Designing a nanobody against a bacterial heavy metal-binding domain

Our target is a bacterial heavy metal-binding domain-containing protein, or possibly a single domain of one.

Here is the target sequence: MIFGGSKKFKNAGEDESRDLQNDQARDAYLSGKFKIVTTDSIDGRDVKLVFGLVVARGYNFDTAFYGLIARAMDAGAEAVLGYRENVAFHPEGDRFYSCYGTAVMLQPKK

And here is the nanobody we start from: EVQLVESGGGLVQAGGSLRLSCAASGRTDYITIMGWFRQAPGKERTFVARISVALGTTYYADSVKGRFTISRDNAKNTVYLQMNSLKPEDTAIYYCAAIDVDSVNNTYDYWGQGTQVTVSS

Backbone model:
Amino acid sequence: MIFGGSKKFKNAGEDESRDLQNDQARDAYLSGKFKIVTTDSIDGRDVKLVFGLVVARGYNFDTAFYGLIARAMDAGAEAVLGYRENVAFHPEGDRFYSCYGTAVMLQPKK
Amino acid sequence: EVQLVESGGGLVQAGGSLRLSCAASGRTDYITIMGWFRQAPGKERTFVARISVALGTTYYADSVKGRFTISRDNAKNTVYLQMNSLKPEDTAIYYCAAIDVDSVNNTYDYWGQGTQVTVSS
């Protein structure tokens, strides 16, 4: 997995990082700073860097959705393209939500 | 390959301020996150602050929130750490670090040589 913390430095930052990243993800999405689209582009901005597939899961939608954004932001992405969501089944448990897409950095607007 | 060079370290009295700089050179177009870590003698290297290249979003360790500010100058590929209200426990070697877009598990791929910060009582 290329997103999510496998950080070598153990301090309050790792646990705090995930909690704060989820809060930052929600704020970035609600303000329009981080964009998620089901299409291949945003406002005609070309893709500068492709980070790759990002996936997040949760037993409720908000956990999966904002977890996806947090993982993308943790890597330095600014948007998710080709967004999809699905209900998935854990082999040993209840249904859960999967949210996924392609994390990217975009060229500046022309 | 990316090179990171820190500067701005030194000796400062408690309560004082210091500004660290980190200049990035080489293949910097693939850098997505830049940050600062520190290591006190005999201790593990710990996270201080980071900034997203694309969004400018910042994140700080609890021990430095409200006292340190990370910022970035896109035109110069330089990141700064403004350190205010310095305490003796801030004494450490400060390292600049960066994440490449292809980084595995968001690990920092590039590291500077470090710059010493010493805060006297």

Residues are numbered sequentially along each chain, without an antibody numbering scheme. The site on the target combines a hydrophobic patch of strand residues, Leu49, Phe51 and Met105, with the end of a helix, where Met73, Asp74 and Ala75 lead into a loop at Gly76. Lys33 and Glu78 lie alongside, and the target's N-terminal stretch is also within reach. At the outset, the nanobody's CDR1 and CDR3 cover the patch, while CDR2 lies by the helix end.

Every structure and outcome here comes from computer prediction, and none from experiment. We compare each mutant with the parent, meaning the best design up to that point.

1. S52V is predicted to bind far more weakly than the parent. Ser52, in CDR2, only grazes the target's Gly76, and with valine there the model cannot place the nanobody reliably. Such a light contact does little to explain the drop. Perhaps a branched side chain crowds the target's loop, or the serine hydroxyl helps CDR2 hold its shape.

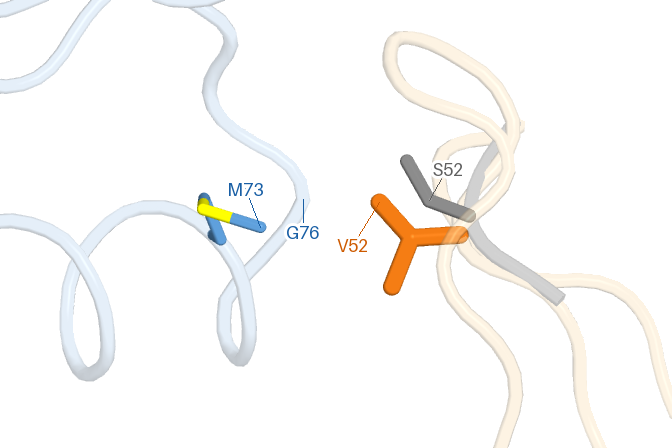
S52V beside the target's Met73 and Gly76, with the old side chain in gray, the new one in orange and target residues in blue. Only one of the repeated predictions is pictured each time, with dashes for its possible hydrogen bonds; a bond that most other predictions lack is treated as absent in the text.

2. With L55F/Y59K, predicted affinity decreases sharply. Both positions belong to CDR2: Leu55 nestles against the target's Lys33, Met73 and Glu78, and Tyr59 rests on its Glu16. A lysine near a glutamate might look attractive, yet this mutant has no dependable binding mode. With both changes made at once, we cannot tell from this result which does the damage. The starting design remains the parent.

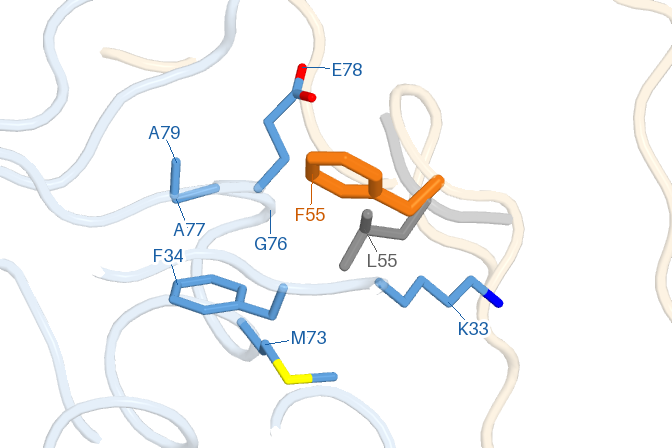
L55F laid onto the parent's pose, with target residues including Lys33, Met73 and Glu78.

3. D29Q/N105Y ranks far worse, and its placement on the target is uncertain. In the parent, Asp29 of CDR1 brushes the target's Lys48 and Leu49, while Asn105 of CDR3 sits against the target's Ser6. The mutant gives up a negative charge near a lysine and also puts a large ring beside the N-terminal stretch. Either could be costly.

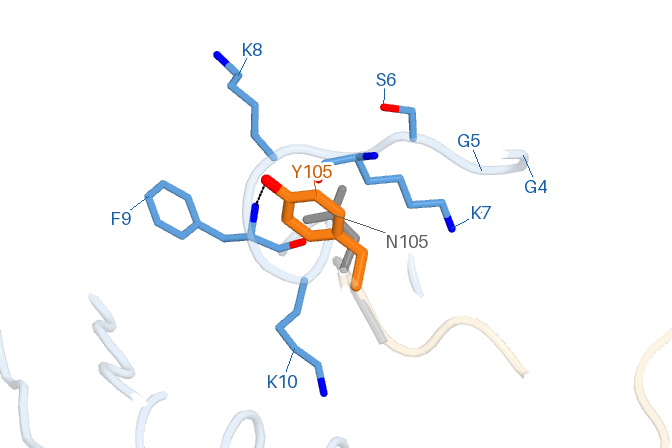
N105Y beside the target's N-terminal stretch, from Gly4 to Lys10.

4. Y30K brings a large decrease in predicted affinity. Tyr30, in CDR1, lays its ring on the target's Leu49, and the lysine mutant finds no convincing way to dock. Lysine replaces a flat surface with a flexible, positively charged chain. That is plausibly a poor partner for a leucine, particularly one with Lys48 next to it in the target.

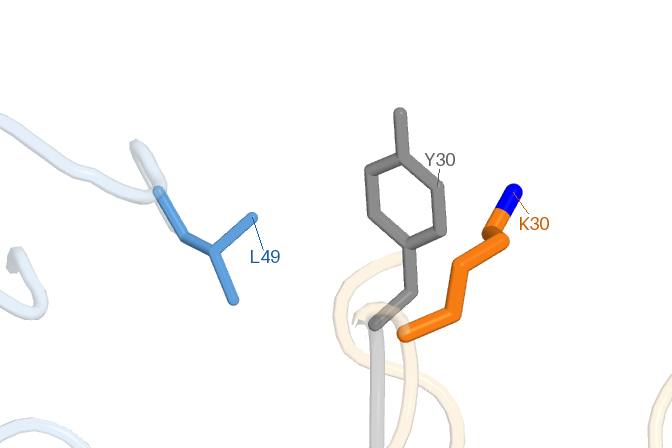
Y30K laid onto the parent's pose, next to the target's Leu49.

5. R50G/Y59W is predicted to bind more weakly. The parent's Arg50, in CDR2, forms a salt bridge with the target's Asp74, whereas glycine has no side chain and keeps no stable contact. The nanobody adopts a different pose, in which Trp59 lies against the target's Leu20 and Gln21 and hydrogen bonds to Gln24, instead of resting on Glu16 as the tyrosine does. So new contacts need not add up to a better design. The missing salt bridge is a likely cost, though we have not separated the two changes.

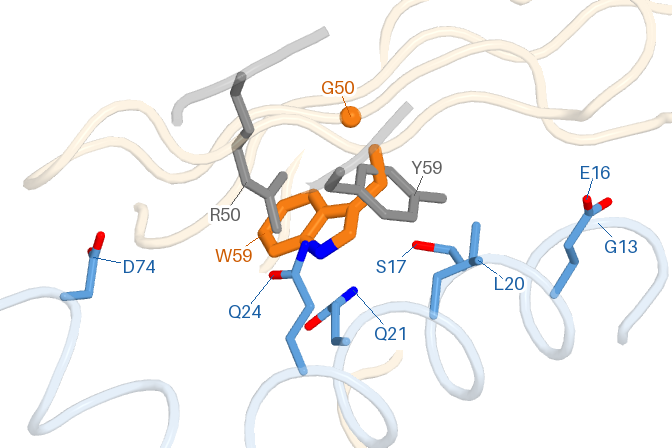
R50G/Y59W with target residues including Glu16, Leu20, Gln21, Gln24 and Asp74.

6. Y30H ranks about level with the parent, which we keep. The pose shifts, and the smaller histidine ring only skims the target's Leu49. Close packing by the tyrosine therefore seems dispensable. Set beside the lysine mutant, this suggests that the position accepts a flat, largely neutral ring but not a full positive charge.

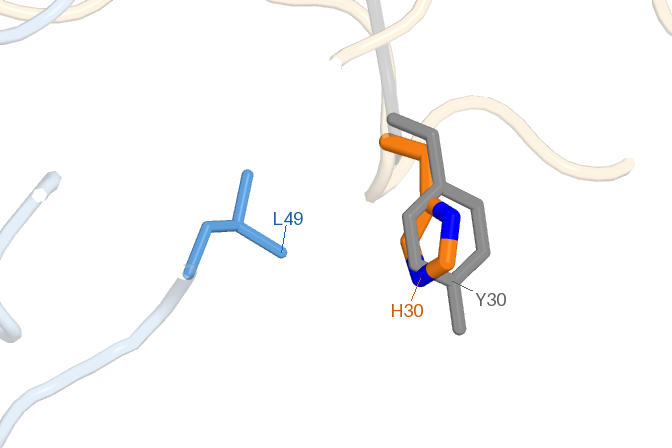
Y30H next to the target's Leu49.

7. For I33H/T107V, the prediction is much weaker binding, with no trustworthy pose. Ile33 of CDR1 sits on the target's Ala75 and Gly76, while Thr107 of CDR3 makes only glancing contact with its Ser6. Alanine and glycine offer a close, shallow surface that may suit an aliphatic side chain better than a polar ring. That makes the histidine a suspect, but the valine could contribute too.

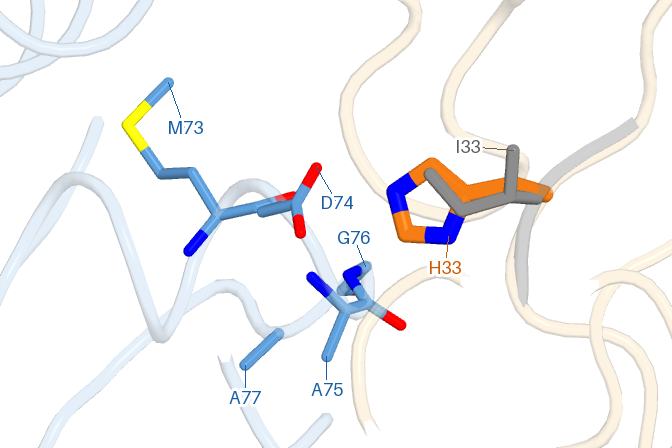
I33H laid onto the parent's pose, by the target's Met73 to Ala77.

8. L55F on its own ranks far worse. The leucine's packing against the target's Lys33, Met73 and Glu78 gives way to a complex the model cannot settle. This change is thus enough to account for the drop in mutant 2, leaving the effect of Y59K unknown. Phenylalanine is hydrophobic like leucine, so size and shape are the likely trouble.

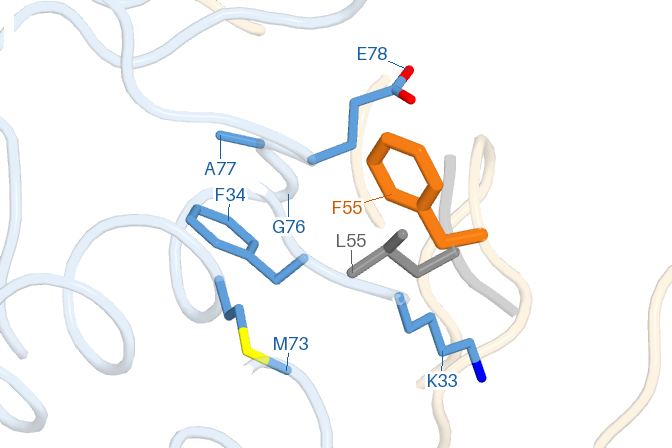
L55F laid onto the parent's pose, among target residues including Lys33, Phe34, Met73 and Glu78.

9. Predicted affinity decreases steeply with D29L. Asp29 has only slight contact with the target's Lys48 and Leu49, yet the leucine mutant has no well-defined position on the target. The contacts alone do not explain this. Both mutants that remove the aspartate fare badly, which would fit a useful attraction to Lys48 or a role in shaping CDR1.

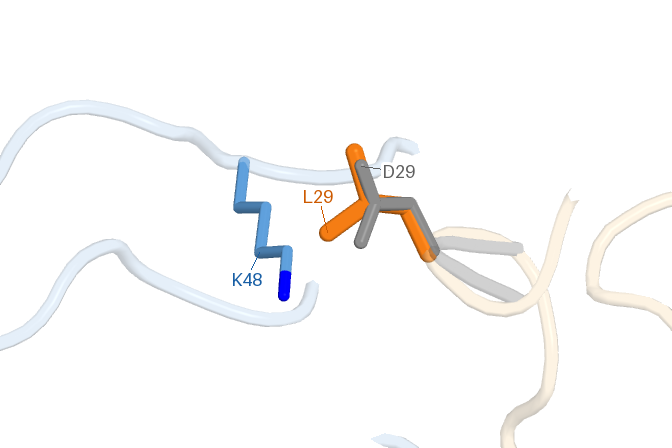
D29L laid onto the parent's pose, near the target's Lys48.

10. I99R/D109G is predicted to bind more tightly and becomes the parent. Neither of these CDR3 positions has a lasting contact with the target beforehand. Now Arg99 hydrogen bonds to the backbone of the target's Asp74, while Gly109 remains out of contact. Helix ends often expose carbonyl oxygens, and arginine has the reach and the donors to meet one. That is an appealing explanation, but removing Asp109 also alters the loop's charge and flexibility, so the credit belongs to the pair. The pose shifts as well: the nanobody's Phe47 now meets the target's Glu14, while its Phe37, Leu55 and Asn106 lose touch with the target's Phe9, Lys33 and Ala75, respectively.

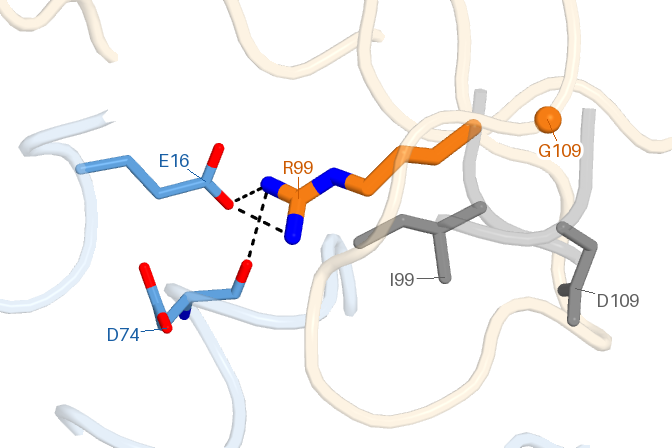
I99R/D109G with the target's Glu16 and Asp74.

11. L55F, made on this new parent, is predicted to bind far more weakly. Leu55 here lies against the target's Met73 and Glu78, and phenylalanine again leaves the docking unresolved. The shifted pose apparently makes no more room for the ring.

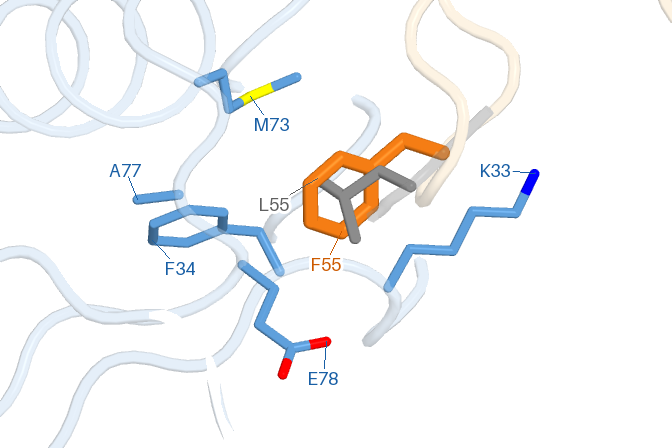
L55F on the I99R/D109G parent, near the target's Lys33, Met73 and Glu78.

12. T32Q/N105D ranks much worse, with no reliable pose. Thr32, in CDR1, sits on the target's Phe51 and Met105, while the nanobody's own Asn105 has no persistent contact in this parent. A longer, polar glutamine seems ill suited to that hydrophobic patch, although the added negative charge in CDR3 may also matter.

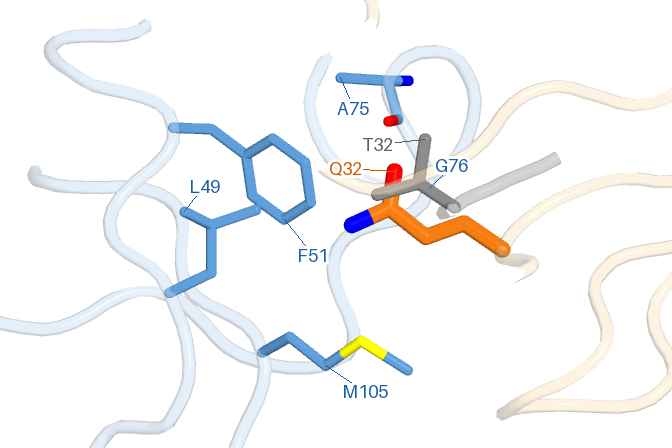
T32Q facing target residues including Leu49, Phe51 and Met105.

13. With L55H, predicted affinity decreases greatly. The model loses a clear placement once histidine replaces the leucine against the target's Met73 and Glu78. A polar ring thus fares as poorly as a nonpolar one, suggesting that this spot is shaped for a branched aliphatic side chain.

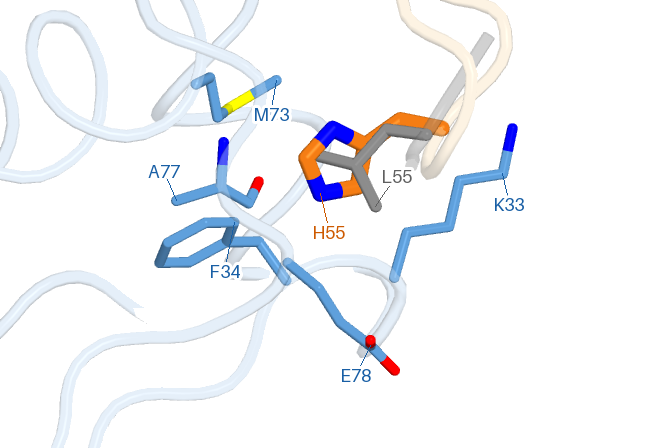
L55H near the target's Lys33, Met73 and Glu78.

14. T32V increases predicted affinity, and we carry it forward along with I99R/D109G. The pose shifts, but valine touches the same target residues as threonine, Phe51 and Met105. The two side chains have almost the same shape, with a methyl group taking the place of a hydroxyl. In the starting design, Thr32 also hydrogen bonds to the backbone of the target's Ala75, but that bond is already absent in the parent. Valine probably keeps the fit while avoiding the cost of burying a polar group against a greasy surface.

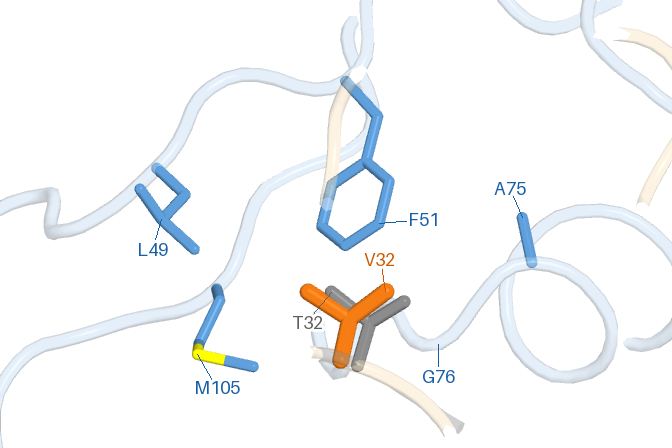
T32V against the target's Phe51 and Met105, with Leu49, Ala75 and Gly76 nearby.

15. A54H is predicted to bind much more weakly. Ala54, in CDR2, tucks its methyl group against the target's Glu78 and Met105, and the histidine mutant cannot be docked with any assurance. When so small a residue already reaches the target, there is probably little space for a ring.

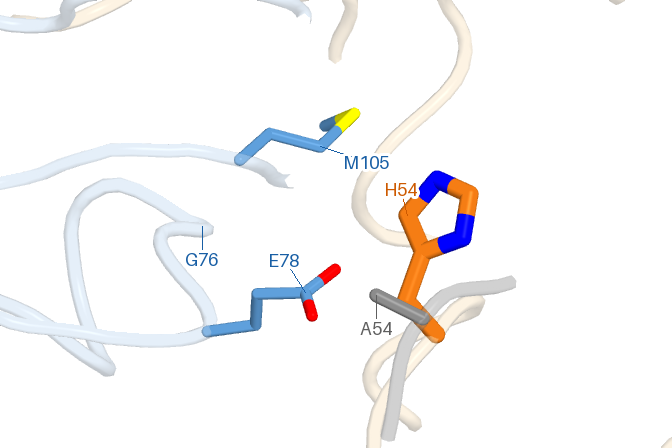
A54H beside the target's Gly76, Glu78 and Met105.

16. I33N/R99Y ranks far worse, and its binding mode is undetermined. It replaces both the isoleucine that covers the target's Ala75 and Gly76 and the arginine that bonds to the backbone of its Asp74. Asparagine offers less nonpolar surface, and tyrosine lacks arginine's charge and flexibility. Both changes bear on the same helix end, so we cannot divide the blame.

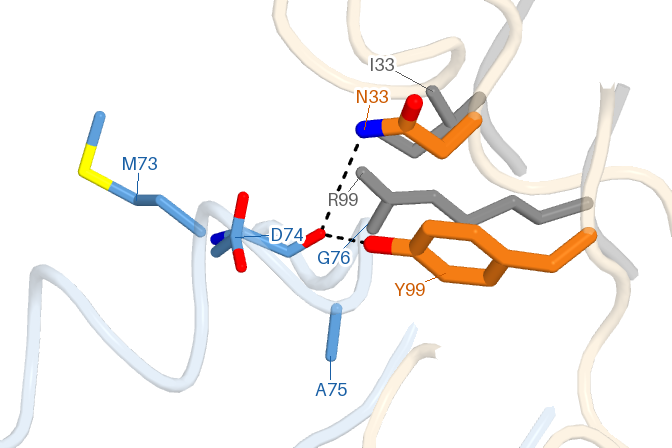
I33N/R99Y by the target's Met73, Asp74, Ala75 and Gly76.

17. I31V/R99W causes a large decrease in predicted affinity, leaving no credible pose. Ile31 of CDR1 only just reaches the target's Met105, and valine shortens it by one carbon. Tryptophan is the more drastic change, replacing the arginine that bonds to the backbone of the target's Asp74. Since the starting design docks with isoleucine at 99, aromatic bulk may matter here beyond the loss of that bond. Neither aromatic residue is tested alone, however.

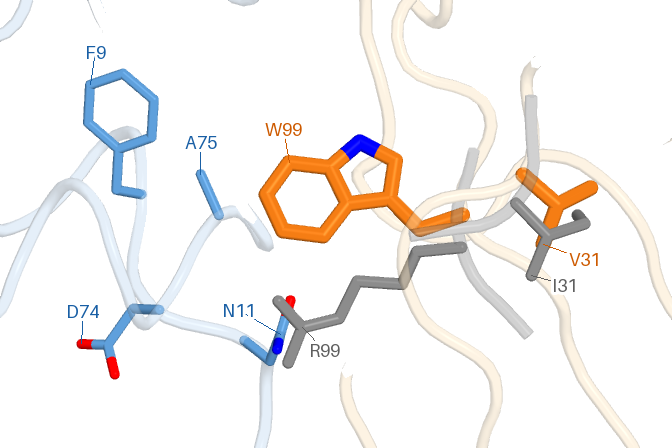
I31V/R99W with the target's Phe9, Asn11, Asp74 and Ala75.

The best design overall is mutant 14, which carries T32V/I99R/D109G. It ranks far better than the starting nanobody, though its predicted interface is only moderately confident.

Its sequence is: EVQLVESGGGLVQAGGSLRLSCAASGRTDYIVIMGWFRQAPGKERTFVARISVALGTTYYADSVKGRFTISRDNAKNTVYLQMNSLKPEDTAIYYCAARDVDSVNNTYGYWGQGTQVTVSS

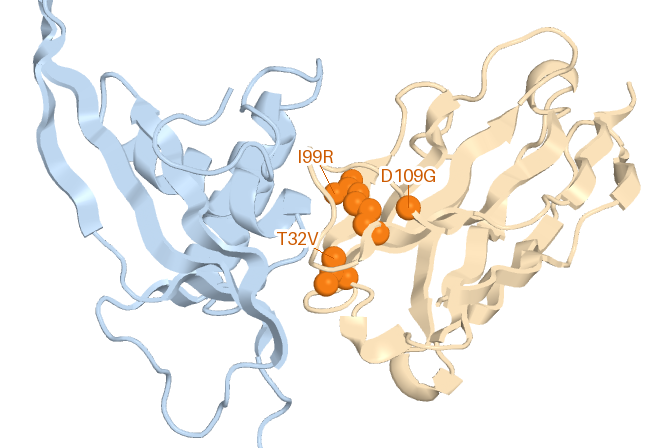
The final complex, with the target in pale blue, the nanobody in pale orange and the side chains that differ from the start as orange spheres.

So what does this target want? On its patch of Leu49, Phe51 and Met105, the predictions favor compact hydrophobic side chains, with the clearest evidence for valine at nanobody position 32. The nanobody's Val53 and Val101 add to that cover, and position 30 takes tyrosine or histidine. Around the target's helix end and the following loop, they favor keeping Ile33, Ser52, Ala54 and Leu55, where size and shape seem to count.

The target's Asp74 is the polar focus. In the final model, the nanobody's Arg50 forms a salt bridge with it, Arg99 bonds to its backbone, and Asn106 adds a hydrogen bond. The predictions favor keeping both arginines, with Gly109 accompanying Arg99. At the edges, the nanobody's backbone at Thr58, Val101 and Asn105 hydrogen bonds to the target's Gln24, Lys8 and Lys7, respectively.

The predictions argue against rings at nanobody positions 54 and 55, lysine at 30, valine at 52 and leucine in place of Asp29. Less certainly, because these come only in paired changes, they also discourage glutamine at 32, polar residues at 33 and aromatic residues at 99.